# Binder mutations at a tryptophan-bearing surface of RsfS

A tryptophan on a β-strand marks this site on the ribosomal silencing factor RsfS from Bacteroidales, alongside a helical stretch carrying two adjacent tyrosines. The binder is an 81-residue minibinder.

Target: MSTLLKTIVEAIEDKKGNNIISLDLSRFDGAICKYFVICNAESTVQVSAIADGVEQDVRKKLGEKVWRVNGRENSLWIAMDYGDIVVHIFQTQMRDYYRLEELWGDAPITKY

Starting binder: SDRLEGLSKEERIDLFLEALPELFDAIDEVLEENPGGSREELRRILYEKLDEVKEKYPEFFPPSFDLDRYIDKVIDPFLEQ

Backbone model:
């Protein structure tokens, strides 16, 4: 597991993110990134707090700045782009409704 | 698609972050407009809408993407409420 992936997952765990998985997209030709990390939280406040925790820990521990963050304004779904890894933090009902991880049914899944 | 030709990895991720909201909006539209739809009706309408998104953004879906299976995952919980 890459140091970046490990740092992200630990930051989510520290902020009590739920149902943390990673999808290994690296086996697909033309894949835009190597991993999705997907988790959820019950409130938009907690979703935002997880994103803050990931950004702070990755910057502090690895010196890596997030390339892009999308969705912070309502925090129903925050996507954090680290290039090789995109972190998806959903409010729980949004995750259950859209089922992002099902788009890649054949991707190896790691549960944390 | 020629849309990805010459794009950096960062530019391709930007296009992906356009495609996912469009995919999610399509799901919202179909389910909100068809609250009493049968499984067969919802499958057909969703397939048409999501296939349009896939055709617009083909490079961001894996070659193994099974649209029919994904649709079933989306509509099963909706019908069971």
């Amino acid at each position: 597991m890459s140091t970046l992936l490990k740092t992200i997952v630990e930051a989510i765990e520290d902020k009590k993110g739920n149902n943390i998985i990673s999808l290994d997209l690296s086996r697909f030709d033309g894949a835009i990134c190597k991993y999705f990390v997907i988790c959820n939280a019950e409130s938009t406040v907690q979703v935002s707090a997880i994103a803050d925790g990931v950004e702070q820990d990755v910057r502090k521990k690895l010196g890596e700045k997030v390339w892009r963050v999308n969705g912070r304004e309502n925090s129903l779904w925050i996507a954090m782009d680290y290039g090789d890894i995109v972190v998806h933090i959903f409010q729980t009902q949004m995750r259950d409704y859209y089922r992002l991880e099902e788009l890649w049914g054949d991707a190896p899944i790691t549960k944390y | 698609s020629d849309r990805l030709e010459g794009l950096s990895k960062e530019e391709r991720i930007d296009l992906f972050l356009e495609a996912l909201p469009e995919l999610f909006d399509a799901i919202d539209e179909v389910l909100e407009e068809n609250p009493g739809g049968s499984r067969e009706e919802l499958r057909r309408i969703l397939y048409e809408k999501l296939d349009e998104v896939k055709e617009k953004y083909p490079e961001f879906f894996p070659p193994s993407f099974d649209l029919d299976r994904y649709i079933d995952k989306v509509i099963d919980p909706f019908l069971e409420q």

All structures and binding outcomes here are computer predictions, not measurements. Each trial mutates the best binder so far, called the parent, which is replaced only by a variant that improves on it.

## Trial 1: Ile13Arg, Phe24Val, Arg69Ala

Arginine in place of Ile13, valine in place of Phe24 and alanine in place of Arg69 are together predicted to bind far more loosely than the parent. In the parent, Ile13 and Phe24 lie on helix 1, the first against target Asp81 and Gly83, the second against target Trp77, Phe90 and Tyr98. Arg69, on helix 3, hydrogen-bonds to the backbone of target Glu102. The variant has no reliable pose, and the three effects cannot be separated.

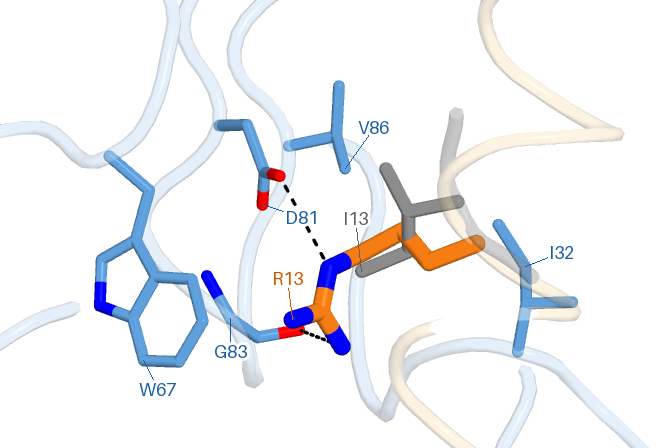
Arginine (orange) in place of binder Ile13 (gray), with target Ile32, Trp67, Asp81, Gly83 and Val86 (blue). These views use one predicted model apiece and draw its polar contacts as dashes; the discussion ignores those that don't recur across predictions.

## Trial 2: Ile27Thr

The binder bearing threonine in place of Ile27 is expected to stick to the target far worse than the parent. This helix 1 isoleucine rests against target Tyr97, and the variant finds no dependable placement. Threonine is similarly branched but smaller and polar, so its hydroxyl may be unwelcome in a hydrophobic contact.

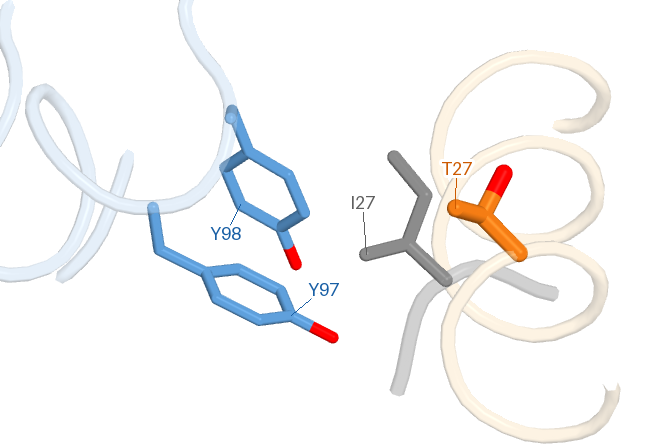
Threonine in place of binder Ile27, with target Tyr97 and Tyr98.

## Trial 3: Phe24Met, Asp28Val, Phe60Met

Methionine in place of both Phe24 and Phe60, with valine in place of Asp28, has weakened binding as its predicted consequence. Met24 keeps target Tyr98 but loses Trp77 and Phe90. On helix 1, Val28 trades hydrogen bonds to target Tyr97 and Tyr98 for packing alone, while loop residue Met60 leaves target Ile32. Flexible methionines may be poor substitutes for flat rings here.

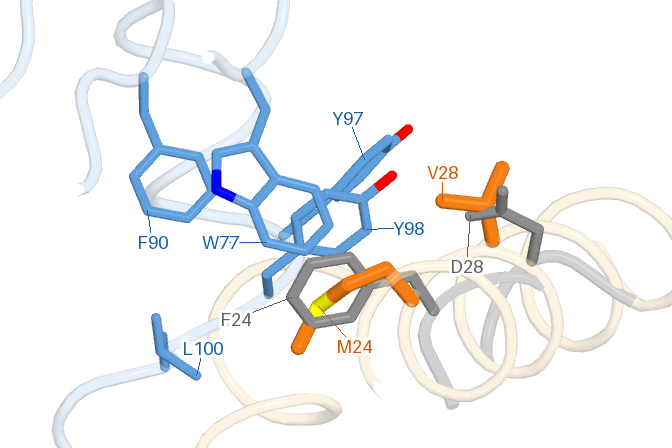
Methionine in place of binder Phe24 and valine in place of Asp28, with target Trp77, Phe90, Tyr97, Tyr98 and Leu100.

## Trial 4: Phe24His, Phe60Trp

Introduced into the parent, histidine in place of Phe24 and tryptophan in place of Phe60 produce a predicted loss in binding. Trp60 retains the contact with target Ile32. His24 lies against target Tyr97 and Tyr98 and hydrogen-bonds to the latter's backbone, but gives up Trp77 and Phe90. Its smaller, polar ring probably suits this aromatic cluster less well.

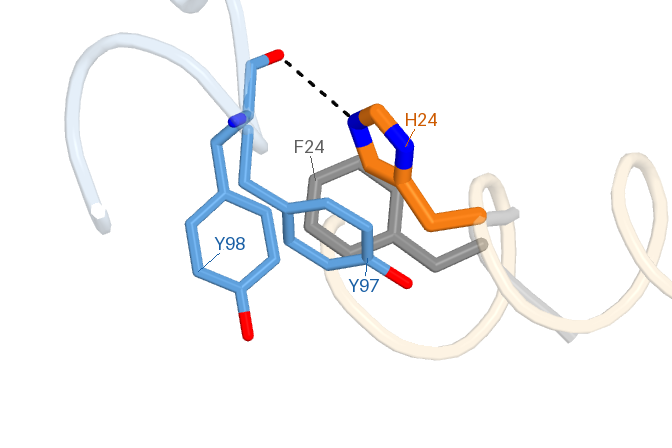
Histidine in place of binder Phe24, with target Tyr97 and Tyr98 and the old binder laid onto the new pose.

## Trial 5: Phe60Leu, Tyr70Lys

With leucine in place of Phe60 and lysine in place of Tyr70, predicted affinity sinks far below the parent's. No trustworthy pose emerges. The parent's Tyr70, on helix 3, hydrogen-bonds to the backbone of target Tyr98 and lies against Arg99, Glu102 and Leu103. Lysine is unlikely to reproduce that broad contact, although losing the Phe60 ring beside target Ile32 may also matter.

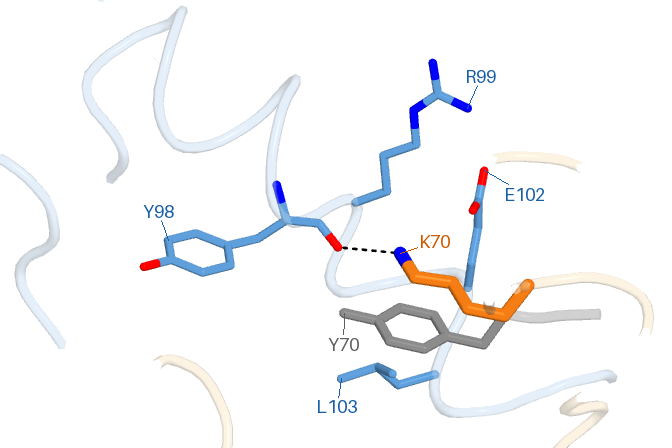
Lysine in place of binder Tyr70, with target Tyr98, Arg99, Glu102 and Leu103.

## Trial 6: Leu4Ala, Leu23Ile

Alanine in place of Leu4 and isoleucine in place of Leu23 are flagged as probably binding more tightly than the parent. Loop position 4 has no lasting target contact either way, and Ile23 on helix 1 only grazes target Leu103, where leucine packs. The pose shifts: binder Arg12 gains hydrogen bonds to the backbones of target Ile32 and Gly83, while binder Lys9 loses its salt bridge to target Asp84. The benefit may come from this repositioning. The variant becomes the parent.

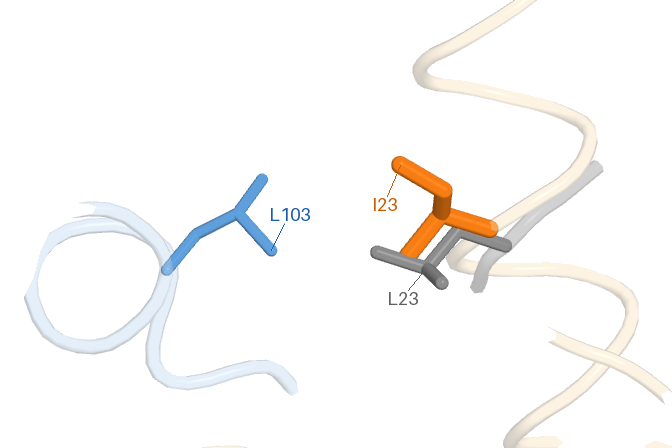
Isoleucine in place of binder Leu23, with target Leu103.

## Trial 7: Glu5Phe, Phe24Trp

The binder bearing phenylalanine in place of Glu5 and tryptophan in place of Phe24 is predicted to stick less well than the parent. Loop position 5 goes from brushing target Ala31 to no persistent contact. Trp24 keeps target Trp77, Phe90 and Tyr98 but loses Leu100, which Phe24 reaches in this parent. The larger ring may fit less snugly.

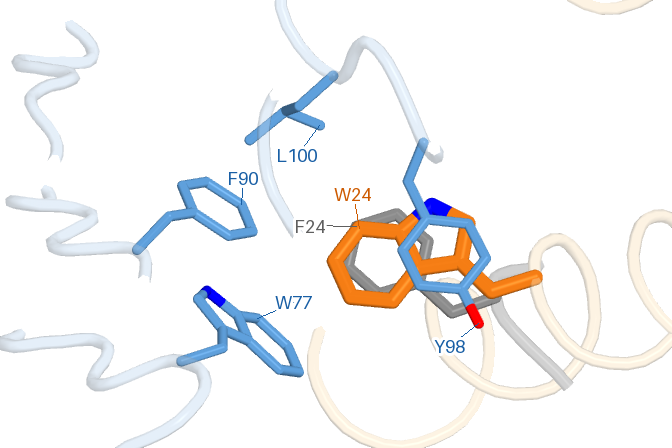
Tryptophan in place of binder Phe24, with target Trp77, Phe90, Tyr98 and Leu100.

## Trial 8: Phe24Lys, Lys73Gln

The computed consequence of lysine in place of Phe24 and glutamine in place of Lys73 is weaker binding. Lys24 contacts target Tyr97 and Tyr98, with a hydrogen bond to the Tyr97 backbone, but abandons Trp77, Phe90 and Leu100. On helix 3, Gln73 loses a backbone hydrogen bond to target Arg99 and scarcely reaches Glu102. Both losses plausibly contribute.

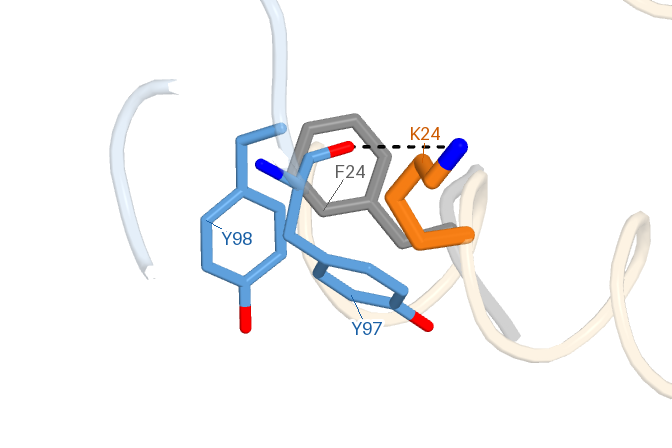
Lysine in place of binder Phe24, with target Tyr97 and Tyr98 and the old binder laid onto the new pose.

## Trial 9: Pro21Gly

Introduced into the parent, glycine in place of Pro21 produces a predicted gain in binding. Proline packs against target Trp77, which glycine hardly touches. The pose shifts again: binder Arg12 loses its hydrogen bonds, Lys9 regains its salt bridge to target Asp84, and binder Glu10 returns to target Trp67. Removing a rigid proline from helix 1 may let the helix settle more favorably. This mutation is carried forward.

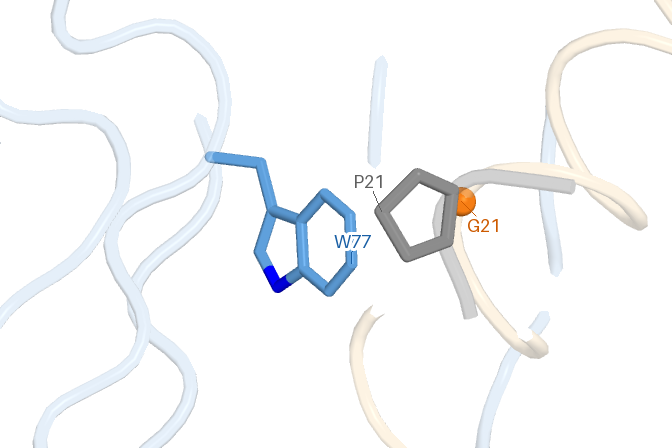
Glycine in place of binder Pro21, with target Trp77.

## Trial 10: Leu20Thr, Ile23Ala, Phe65Gln

With threonine in place of Leu20, alanine in place of Ile23 and glutamine in place of Phe65, affinity probably falls below the parent's. Thr20 on helix 1 keeps target Trp77 but loses Leu100, and Ala23 no longer reaches target Leu103. In the loop, Gln65 forfeits the phenylalanine's packing on target Leu103 and Trp104. All three remove hydrophobic surface, a likely shared cause.

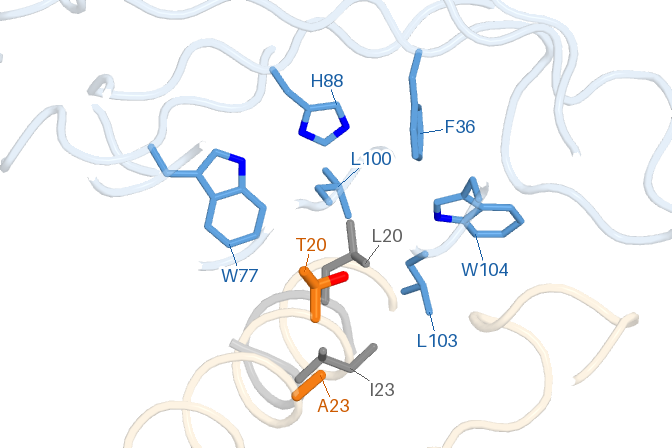
Threonine in place of binder Leu20 and alanine in place of Ile23, with target Phe36, Trp77, His88, Leu100, Leu103 and Trp104.

## Trial 11: Leu17Arg, Phe65Ser

Arginine in place of Leu17 and serine in place of Phe65 are flagged as probably binding more loosely than the parent. On helix 1, Arg17 exchanges target Ala79 for Asn70 and brings positive charge near target Arg68. Ser65 only skims target Leu103 and Trp104. Repulsion, lost packing or both could be responsible.

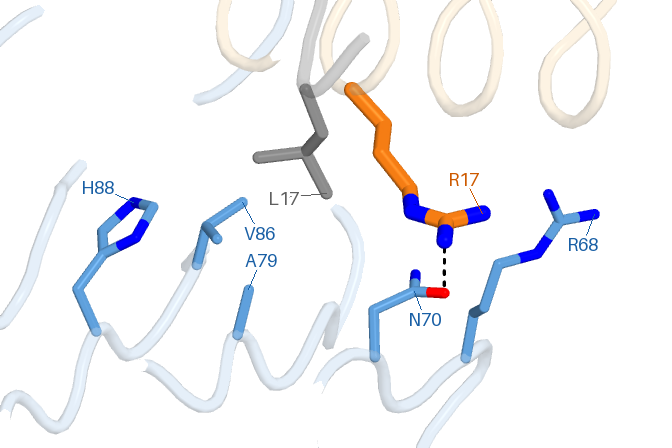
Arginine in place of binder Leu17, with target Arg68, Asn70, Ala79, Val86 and His88.

## Trial 12: Gly21Arg, Val74Trp

The binder bearing arginine in place of Gly21 and tryptophan in place of Val74 is modelled as sticking far worse than the parent. Arg21 adds packing on target Trp77 and a hydrogen bond to Asn70. On helix 3, Val74 lightly touches target Tyr97, Tyr98 and Arg99, whereas Trp74 brushes only Tyr97. The contacts do not explain so large a loss.

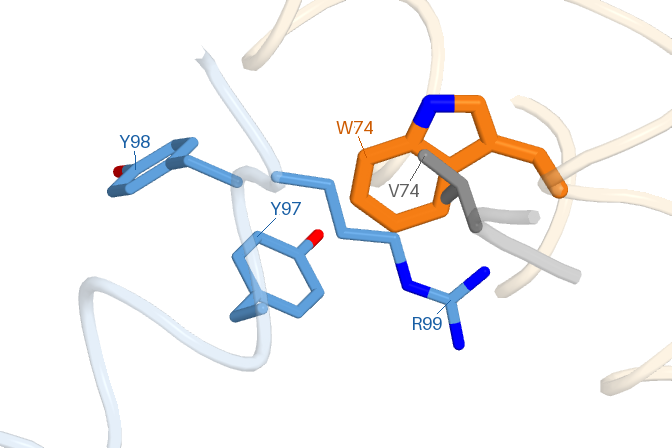
Tryptophan in place of binder Val74, with target Tyr97, Tyr98 and Arg99.

## Trial 13: Glu10Lys, Leu20His

Lysine in place of Glu10 and histidine in place of Leu20 have much weaker binding as their predicted consequence. Lys10 on helix 1 leaves target Trp67 and sits near the like-charged Arg68. His20 keeps target Leu100 but loses Trp77, and binder Phe24 parts from target Phe90. The pair probably combines repulsion with disrupted hydrophobic packing.

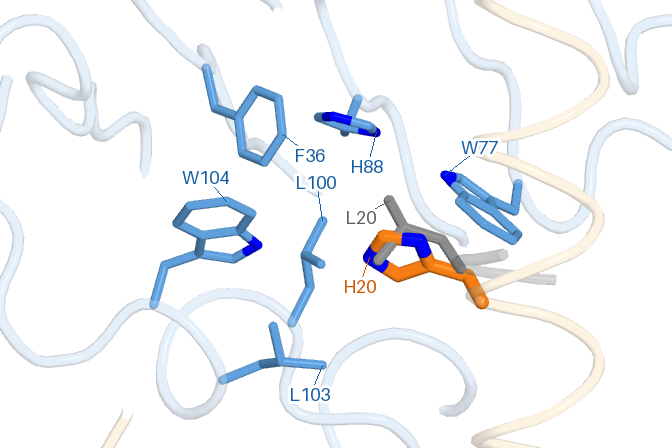
Histidine in place of binder Leu20, with target Phe36, Trp77, His88, Leu100, Leu103 and Trp104.

## Trial 14: Arg12Gln, Ile27Val, Asp28Met

Introduced into the parent, glutamine in place of Arg12, valine in place of Ile27 and methionine in place of Asp28 yield a computed gain in binding. Position 12 on helix 1 is marginal before and after. Val27 withdraws from target Tyr97 and Tyr98, just grazing the former, while Met28 gives up a hydrogen bond to Tyr98 and packs on both rings. Binder Asp66 also gains a backbone-to-backbone hydrogen bond with target Leu103. Methionine may take over the packing from position 27, though no mutation is isolated. All three are carried forward.

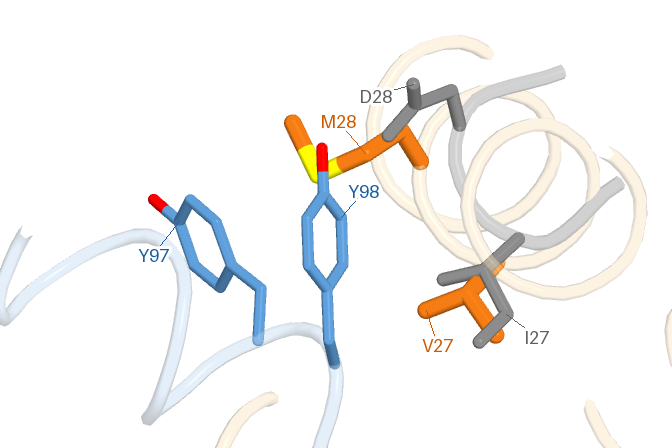
Methionine in place of binder Asp28 and valine in place of Ile27, with target Tyr97 and Tyr98.

## Trial 15: Asp14Ala

With alanine in place of Asp14, affinity probably stays level with the parent's. This helix 1 position loses its salt bridge to target Arg68 but still packs against that residue. The bridge apparently adds little, perhaps because water competes for the charges. The parent keeps Asp14.

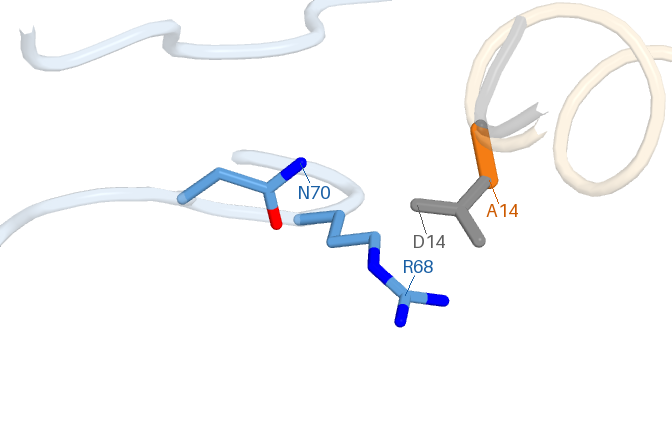
Alanine in place of binder Asp14, with target Arg68 and Asn70.

## Trial 16: Asp14Trp, Leu67Phe, Pro77Asp

Tryptophan in place of Asp14, phenylalanine in place of Leu67 and aspartate in place of Pro77 are predicted to bind more loosely than the parent. Trp14 packs on target Arg68 without the salt bridge, a loss that alanine tolerates. On helix 3, Phe67 makes firmer contact with target Leu103, and Asp77 adds a salt bridge to target Arg99. However, the backbone hydrogen bonds from binder Asp66 to target Leu103 and from binder Lys73 to target Arg99 disappear, which may outweigh these gains.

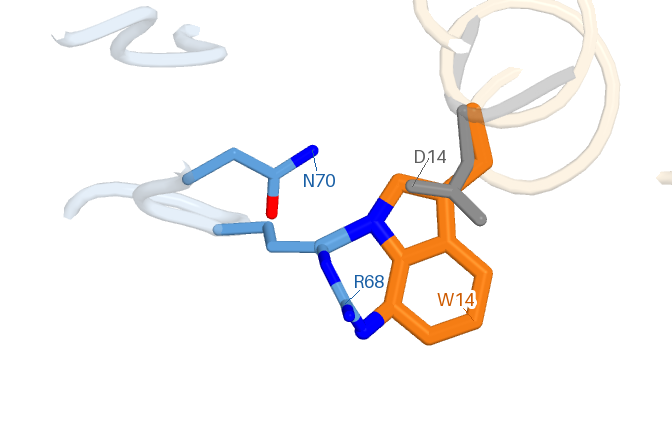
Tryptophan in place of binder Asp14, with target Arg68 and Asn70.

## The final design

The best design comes from trial 14. It differs from the start at Ala4, Gln12, Gly21, Ile23, Val27 and Met28, and is predicted to bind far better, with a confidently modelled interface.

Final binder: SDRAEGLSKEEQIDLFLEALGEIFDAVMEVLEENPGGSREELRRILYEKLDEVKEKYPEFFPPSFDLDRYIDKVIDPFLEQ

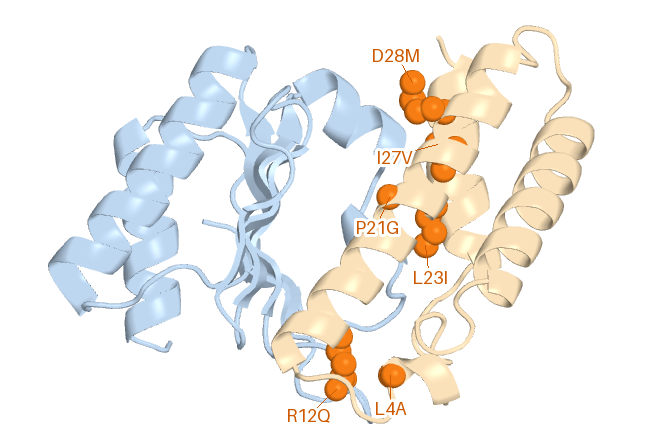
The final complex, with the target pale blue, the binder pale orange and side chains that differ from the start as orange spheres.

## What the target wants from a binder

The predictions favor a hydrophobic center on helix 1. Binder Phe24 meets target Trp77, Phe90, Tyr98 and Leu100, and every variant replacing it fares worse, though always with other mutations present. Leu20 lies beside it, and Phe16, never mutated, covers target Ile32, Phe36 and Trp104. Opposite target Tyr97 and Tyr98, the favored pairing is nonpolar Val27 and Met28. Position 21 does better with glycine than proline.

The other side of the interface appears to need aromatic rings: binder Phe65 on target Leu103 and Trp104, and binder Tyr70 along target Tyr98 to Leu103. Hydrogen bonds involving binder Asp66, Arg69, Tyr70 and Lys73 also fasten this stretch.

The predictions disfavor polar residues at binder positions 20, 24, 27 and 65, and positive charge at 10 or 17 near target Arg68, although only threonine at 27 is tested alone. The Asp14 salt bridge appears dispensable, and added side-chain contacts do not by themselves improve predicted binding.